Mutating a minibinder against NADH-quinone oxidoreductase subunit C

The target was subunit C of NADH-quinone oxidoreductase from a Nitrososphaeria archaeon. Its site combined a largely hydrophobic surface of helices and loops with a neighboring patch of strands and several charged side chains.

Target sequence: MSEVWISKFYELKDVKISKEKNRIMIETSPDKIVETCRFITTKLGIHHLVTITGIDEGEKICIIYHFWGQHNFVNILVRIEKTNPRINSITNVVPGAIFYEAEVHDMLGVIFEGNSLMEGRLLLPDTYPSDLPPPLRKEANPEEIRRRMGLE

Starting binder, 94 residues: MRFERRKKLFKKRLKIALETAKEYKEKDDDKDLLKRQVLLVLLFGKYFGIDDEEILKALEDVLNDDENFDEKAEELLEKYVENFKDFDDFDFDF

Structure prediction before any mutation:
């Protein structure tokens, strides 16, 4: 159901917005992630953060924030430098993000500034070798990880 | 708390692996990414007594059946996701 509220997405400056069916994609810069999340939750009534995912693209790490509201998935996409992978935590706006950010930290080594769970590895197996890269990093060899972890 | 979070993570990783596999089949996408998603399914599956050969074979059965992929992927998700409540919020419709 198209509503007047959808037009409010265009109040976001310097973002790339696209829509397919019930999925809206918003690409923004990393330094705007907190304000973008604040806008969609407080101004657009999109309150439910479903999850956060990340992908190592080689030169950059892509982080996607998956929201649901107003009968739409709203995905916010940012890309950060892989060599210094830091971004502000959104936990001040969306407290439920705290564990999703910890997941991305464990899987890809991203530091979410302001998230209290960035010390150590919360979710990876305790037996995951500390001398190996985070498992979703391209430099991590999946076959070596399987061998080291006893996975067939 | 860690156990429950790891359980939710396993369900998430299984869903992502299946979605990645579908994109790989449709777009001839990055095989390395699919391998990494499968690795995470295996890593977190061990916490729940799920045999890594069992999961890997189940994933291969889904991946090797192009015609029935969507049906088999849904069956595999139902097998492992519905036994772990509170994961319905993670449904991505395309």
């Amino acid at each position: 159901m198209s509503e007047v509220w959808i037009s409010k997405f265009y109040e976001l400056k310097d973002v790339k917005i696209s829509k397919e069916k019930n999925r809206i994609m918003i690409e923004t810069s990393p330094d705007k992630i907190v304000e973008t999340c604040r806008f969609i939750t407080t101004k657009l009534g999109i309150h439910h953060l479903v999850t956060i995912t990340g992908i190592d693209e080689g030169e950059k790490i892509c982080i996607i924030y998956h929201f649901w509201g107003q009968h739409n998935f709203v995905n916010i996409l940012v890309r950060i430098e892989k060599t210094n992978p830091r971004i502000n935590s959104i936990t001040n706006v969306v407290p439920g993000a705290i564990f999703y950010e910890a997941e991305v930290h464990d899987m890809l080594g991203v530091i979410f500034e302001g998230n209290s769970l960035m010390e150590g590895r919360l979710l990876l197996p305790d037996t995951y070798p500390s001398d190996l890269p985070p498992p979703l990093r391209k430099e991590a060899n999946p076959e070596e990880i399987r061998r080291r972890m006893g996975l067939e | 708390m860690r156990f429950e979070r790891r359980k939710k993570l396993f369900k998430k990783r299984l869903k992502i692996a299946l979605e990645t596999a579908k994109e790989y089949k449709e777009k001839d996408d990055d095989k390395d990414l699919l391998k990494r998603q499968v690795l995470l399914v295996l890593l977190f599956g061990k916490y729940f007594g799920i045999d890594d050969e069992e999961i890997l074979k189940a994933l291969e059965d889904v991946l090797n059946d192009d015609e029935n992929f969507d049906e088999k992927a849904e069956e595999l998700l139902e097998k492992y996701v519905e036994n772990f409540k509170d994961f319905d919020d993670f449904d991505f419709d395309f």

All structures and binding effects described here were computed, and none was measured.

In the starting model, the binder's first helix lay against target F99, E103 and L123, while its second helix laid a row of leucines across target M107, L136, I145 and L151. Each mutant was made from the running best and compared with it.

Relative to the starting design, K35H with D52T seemed to leave predicted complex formation about the same. Binder K35 had packed against target P142 and formed a salt bridge with E143, and the histidine kept neither contact. Threonine at 52 touched target L151 as the aspartate had. The salt bridge appeared dispensable in this pairing, but the mutations were not kept.

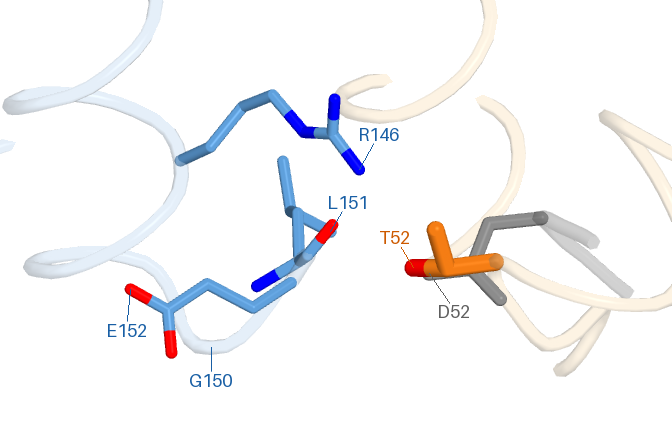
D52T near target R146, L151 and E152, with the old side chain gray, the new one orange and target residues blue. Dashes in these pictures mark polar contacts in a single prediction; the discussion ignores those that don't recur across predictions.

The K12Q and R36Y mutations together severely compromised predicted affinity. Binder K12 had hydrogen-bonded to target T51 and the I52 backbone and paired with E103, while R36 had hydrogen-bonded to the backbone of target R137, K138 and A140. The mutant could not be placed reliably. Glutamine lacks the charge and tyrosine lacks arginine's several donors, so either mutation could have been responsible.

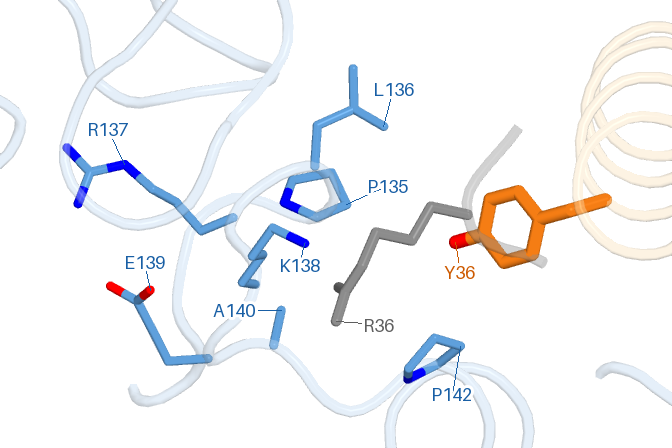
R36Y laid onto the earlier pose, beside the target loop from P135 to A140 and P142.

For Y47W, modelled affinity was compromised. Tryptophan still rested on target P125, but the binder shifted, its M1 leaving target F99 and its R2 losing the L122 backbone and D126. Perhaps the larger ring could not fit without moving its neighbors.

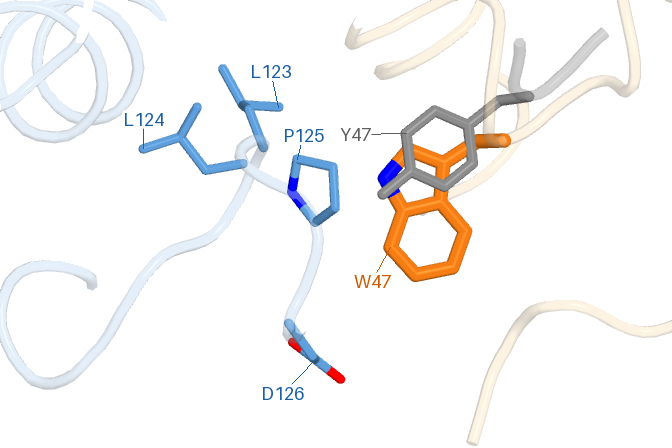
Y47W beside target L123, L124, P125 and D126.

Relative to the running best, R2K with K46R seemed to disfavor complex formation in the prediction. Binder R2 had linked target L122 and D126, and K46 had lain against L151. Both mutations preserved charge, which suggested that side-chain shape or hydrogen bonding mattered, though there was no dependable pose to show where.

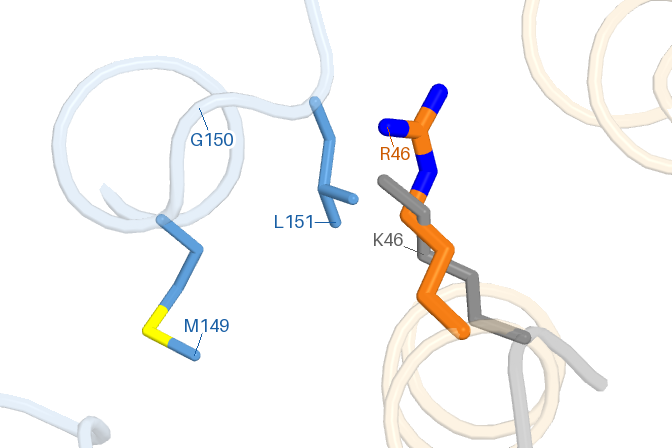
K46R beside target M149, G150 and L151.

The E53L mutation sharply reduced predicted affinity. Binder E53, in the third helix, had made no lasting contact with the target, and the mutant's placement was uncertain. The contacts did not explain this loss.

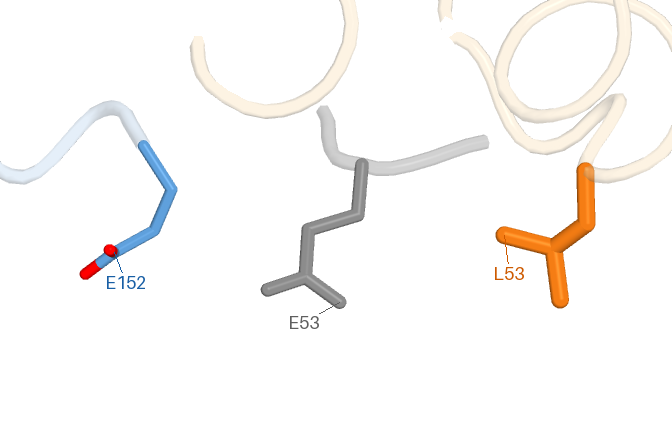
E53L laid onto the earlier pose, with target E152.

For M1I with F90W, expected affinity was lower. These loop residues near opposite ends of the binder chain had touched the target, M1 at F99 and F90 at V50 and T51. Branching at one or extra bulk at the other may have fitted poorly, but the mutant gave no trustworthy pose. The starting design remained the running best.

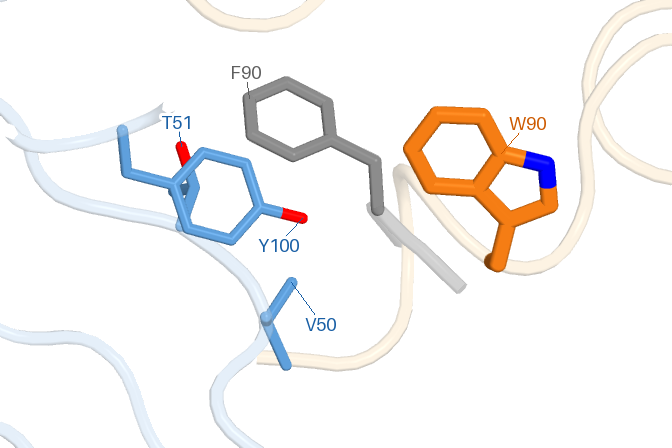
F90W laid onto the earlier pose, near target V50, T51 and Y100.

Relative to the running best, F44L with D93L was predicted to favor complex formation strongly. Binder F44, in the second helix, had packed against target M107, L123 and L124, whereas leucine only grazed L123. In the tail, D93 had had no steady partner, and L93 just brushed target R23. The binder resettled, adding packing of its D30, D32 and R36 against target K138, P142 and R137, respectively. Its M1 left target F99, and R2 lost its polar links to L122 and D126. A smaller residue at 44 may have allowed better seating, but the tail mutation could also have contributed. Both were carried forward.

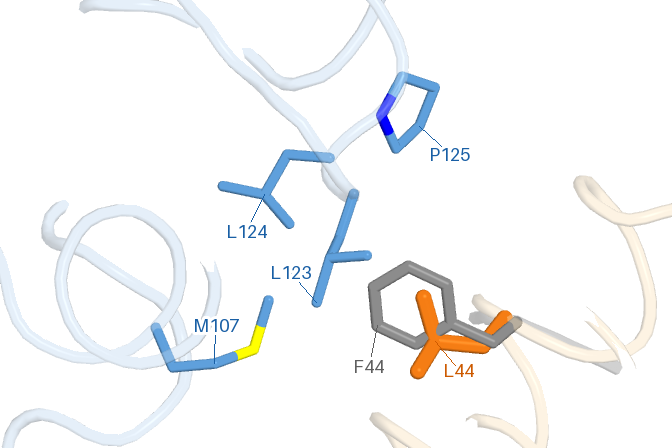
F44L beside target M107, L123, L124 and P125.

The L40A mutation greatly compromised computed affinity. Alanine in this second-helix position still touched target M107 and L136, but the surrounding packing rearranged, and binder D30 and D32 lost their new contacts. A methyl group probably filled this hydrophobic patch too poorly.

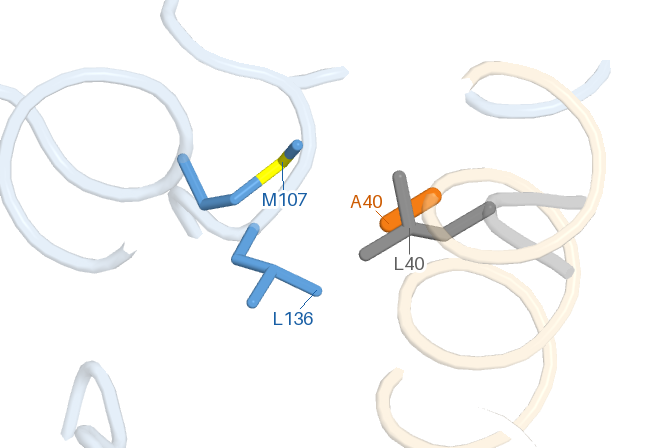
L40A beside target M107 and L136.

For E60R, predicted affinity was far lower. Binder E60, in the third helix, had skimmed target R146, L151 and E152, and arginine found no stable partner. The pose changed, pairing binder E23 with target R23 but pulling binder L9 off L123 and K12 off T51. Placing a positive charge near target R146 was one plausible cause.

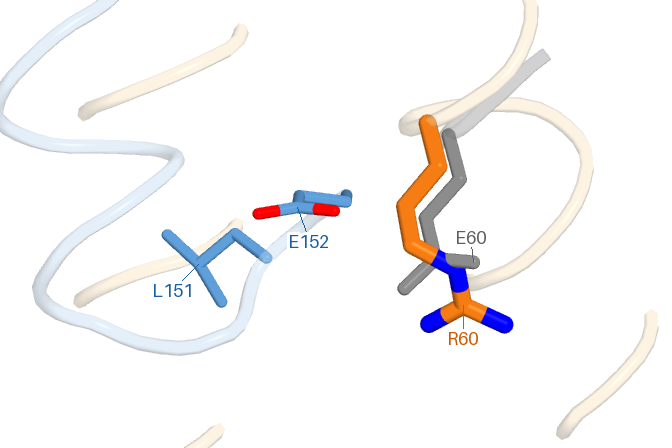
E60R near target L151 and E152, with the old binder laid onto the new pose.

Relative to the running best, M1A seemed to disfavor modelled complex formation strongly. Binder M1 had by then settled against target L122 and L123, a contact alanine did not hold, and binder K12 also lost its packing on T51 and its salt bridge to E103. The long nonpolar side chain may have steadied this end of the binder.

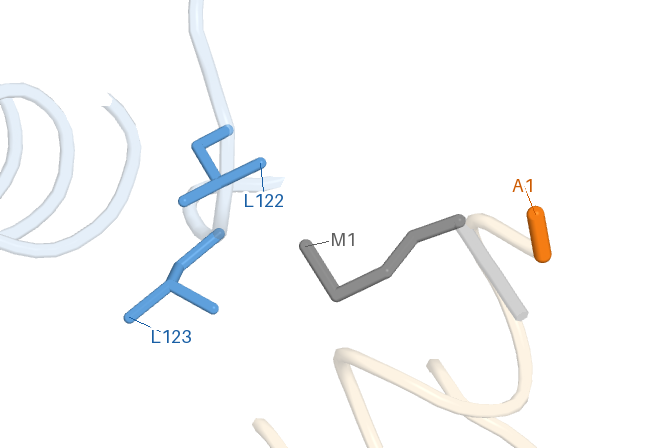
M1A beside target L122 and L123.

The R36L and L39I mutations together cut predicted affinity sharply. In the second helix, R36 had stretched along the target loop from L136 toward P142 and hydrogen-bonded to the R137 backbone, while L39 had sat against target P142, I145 and R146. No reliable pose emerged. Leucine's side chain cannot donate that hydrogen bond, though isoleucine's branching may also have hurt.

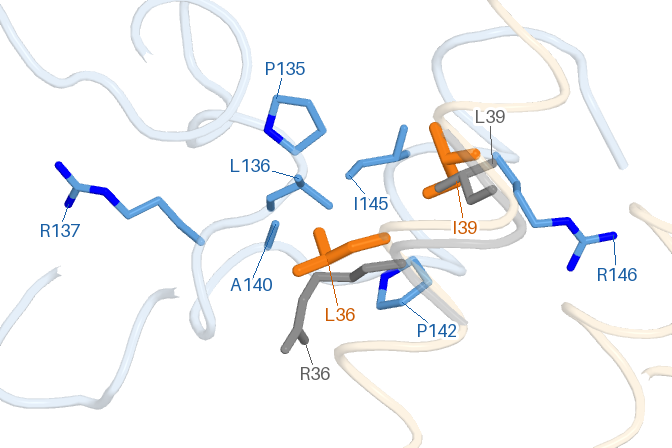
R36L and L39I laid onto the earlier pose, near target L136, R137, P142, I145 and R146.

For R36I with L39E, expected affinity was severely compromised, again without a credible pose. This pair removed the same hydrogen-bond donor and put a carboxylate where leucine had met target P142 and I145. Every mutant lacking binder R36 had fared very badly, which implicated the arginine, although it was never changed alone.

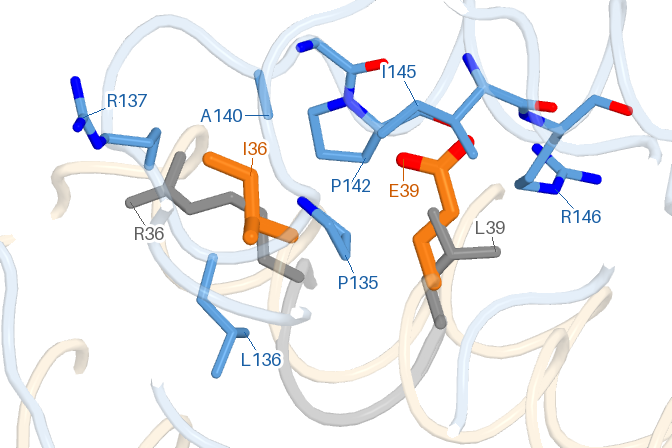
R36I and L39E laid onto the earlier pose, near target L136, R137, P142, I145 and R146.

Relative to the running best, K12Y was predicted to disfavor complex formation strongly. The tyrosine packed against target V50, T51, H66 and F73 and hydrogen-bonded to H66, but the salt bridge to E103 and the bond to the I52 backbone were gone. The binder moved, and its L9 left target L123. Aromatic packing apparently could not replace the charged amine, which the earlier glutamine had also lacked.

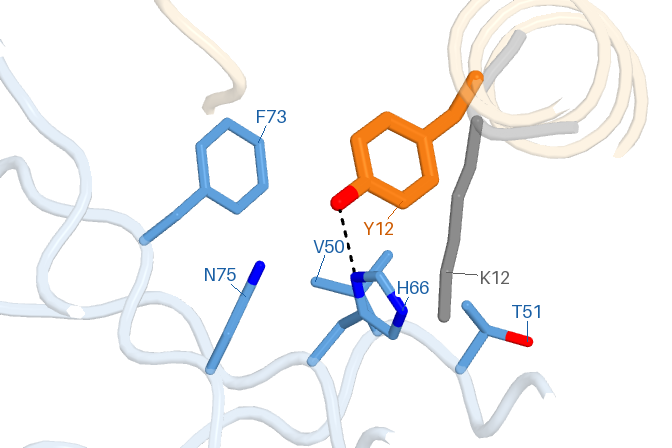
K12Y near target V50, T51, H66 and F73, with the old binder laid onto the new pose.

The Y47D and F90Y mutations together greatly weakened modelled affinity. Aspartate lost the contact that binder Y47 had made with target P125, while position 90 had no steady partner before or after. In the shifted pose, binder R2 regained target L122 and D126, but D30, D32 and R36 each lost packing. Aromatic rings stack well on proline, so Y47D was the likelier cause, though it was not tested alone.

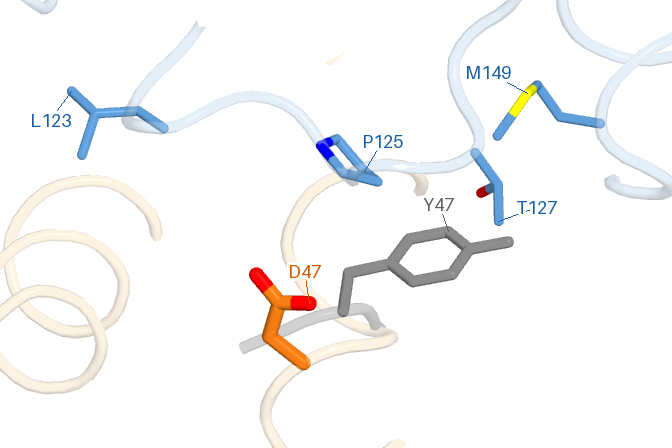
Y47D near target L123, P125, T127 and M149.

For L9I, predicted affinity was improved. Binder L9, in the first helix, had touched target E103 and L123, and isoleucine kept only L123. Elsewhere, binder L44 closed onto L123 and F90 reached target W68. Moving a methyl branch may have tightened the fit around L123 and drawn nonpolar surface away from the acid. The mutation was kept.

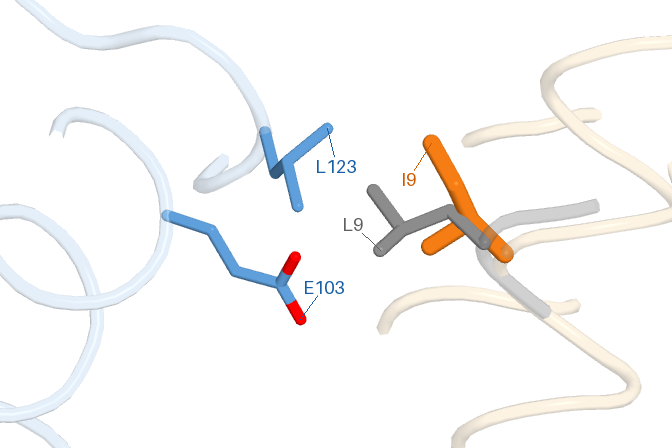
L9I beside target E103 and L123.

The best design overall carried L9I, F44L and D93L. It was predicted to bind far better than the start, with a confidently modelled interface.

Final sequence: MRFERRKKIFKKRLKIALETAKEYKEKDDDKDLLKRQVLLVLLLGKYFGIDDEEILKALEDVLNDDENFDEKAEELLEKYVENFKDFDDFDFLF

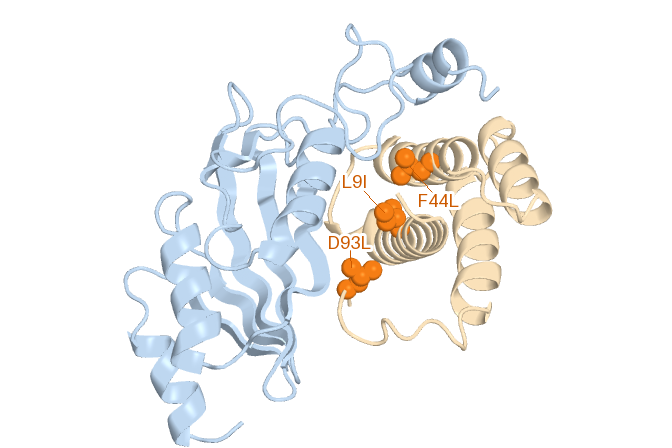
The whole final complex, with the target pale blue, the binder pale orange and the L9I, F44L and D93L side chains as orange spheres.

Taken together, the predictions favored a closely fitted hydrophobic face with two basic anchors: lysine at binder position 12 for target T51 and E103, and probably arginine at 36 for the backbone of R137 and K138. Around target L123 they favored a long methionine at 1, isoleucine at 9 and leucine at 44, the last tested only together with leucine at 93. They also preferred a full-sized leucine at 40 for target M107 and L136, and tyrosine at 47 for P125. Binder L39 and L43 completed the face against target I145, M149 and L151, although L39 was changed only in pairs and L43 never.

The predictions disfavored trimming positions 1 or 40 to alanine, neutralizing the anchors, and enlarging or removing the ring at 47. They also went against leucine at 53 and arginine at 60, even though the glutamates there had little or no contact with the target.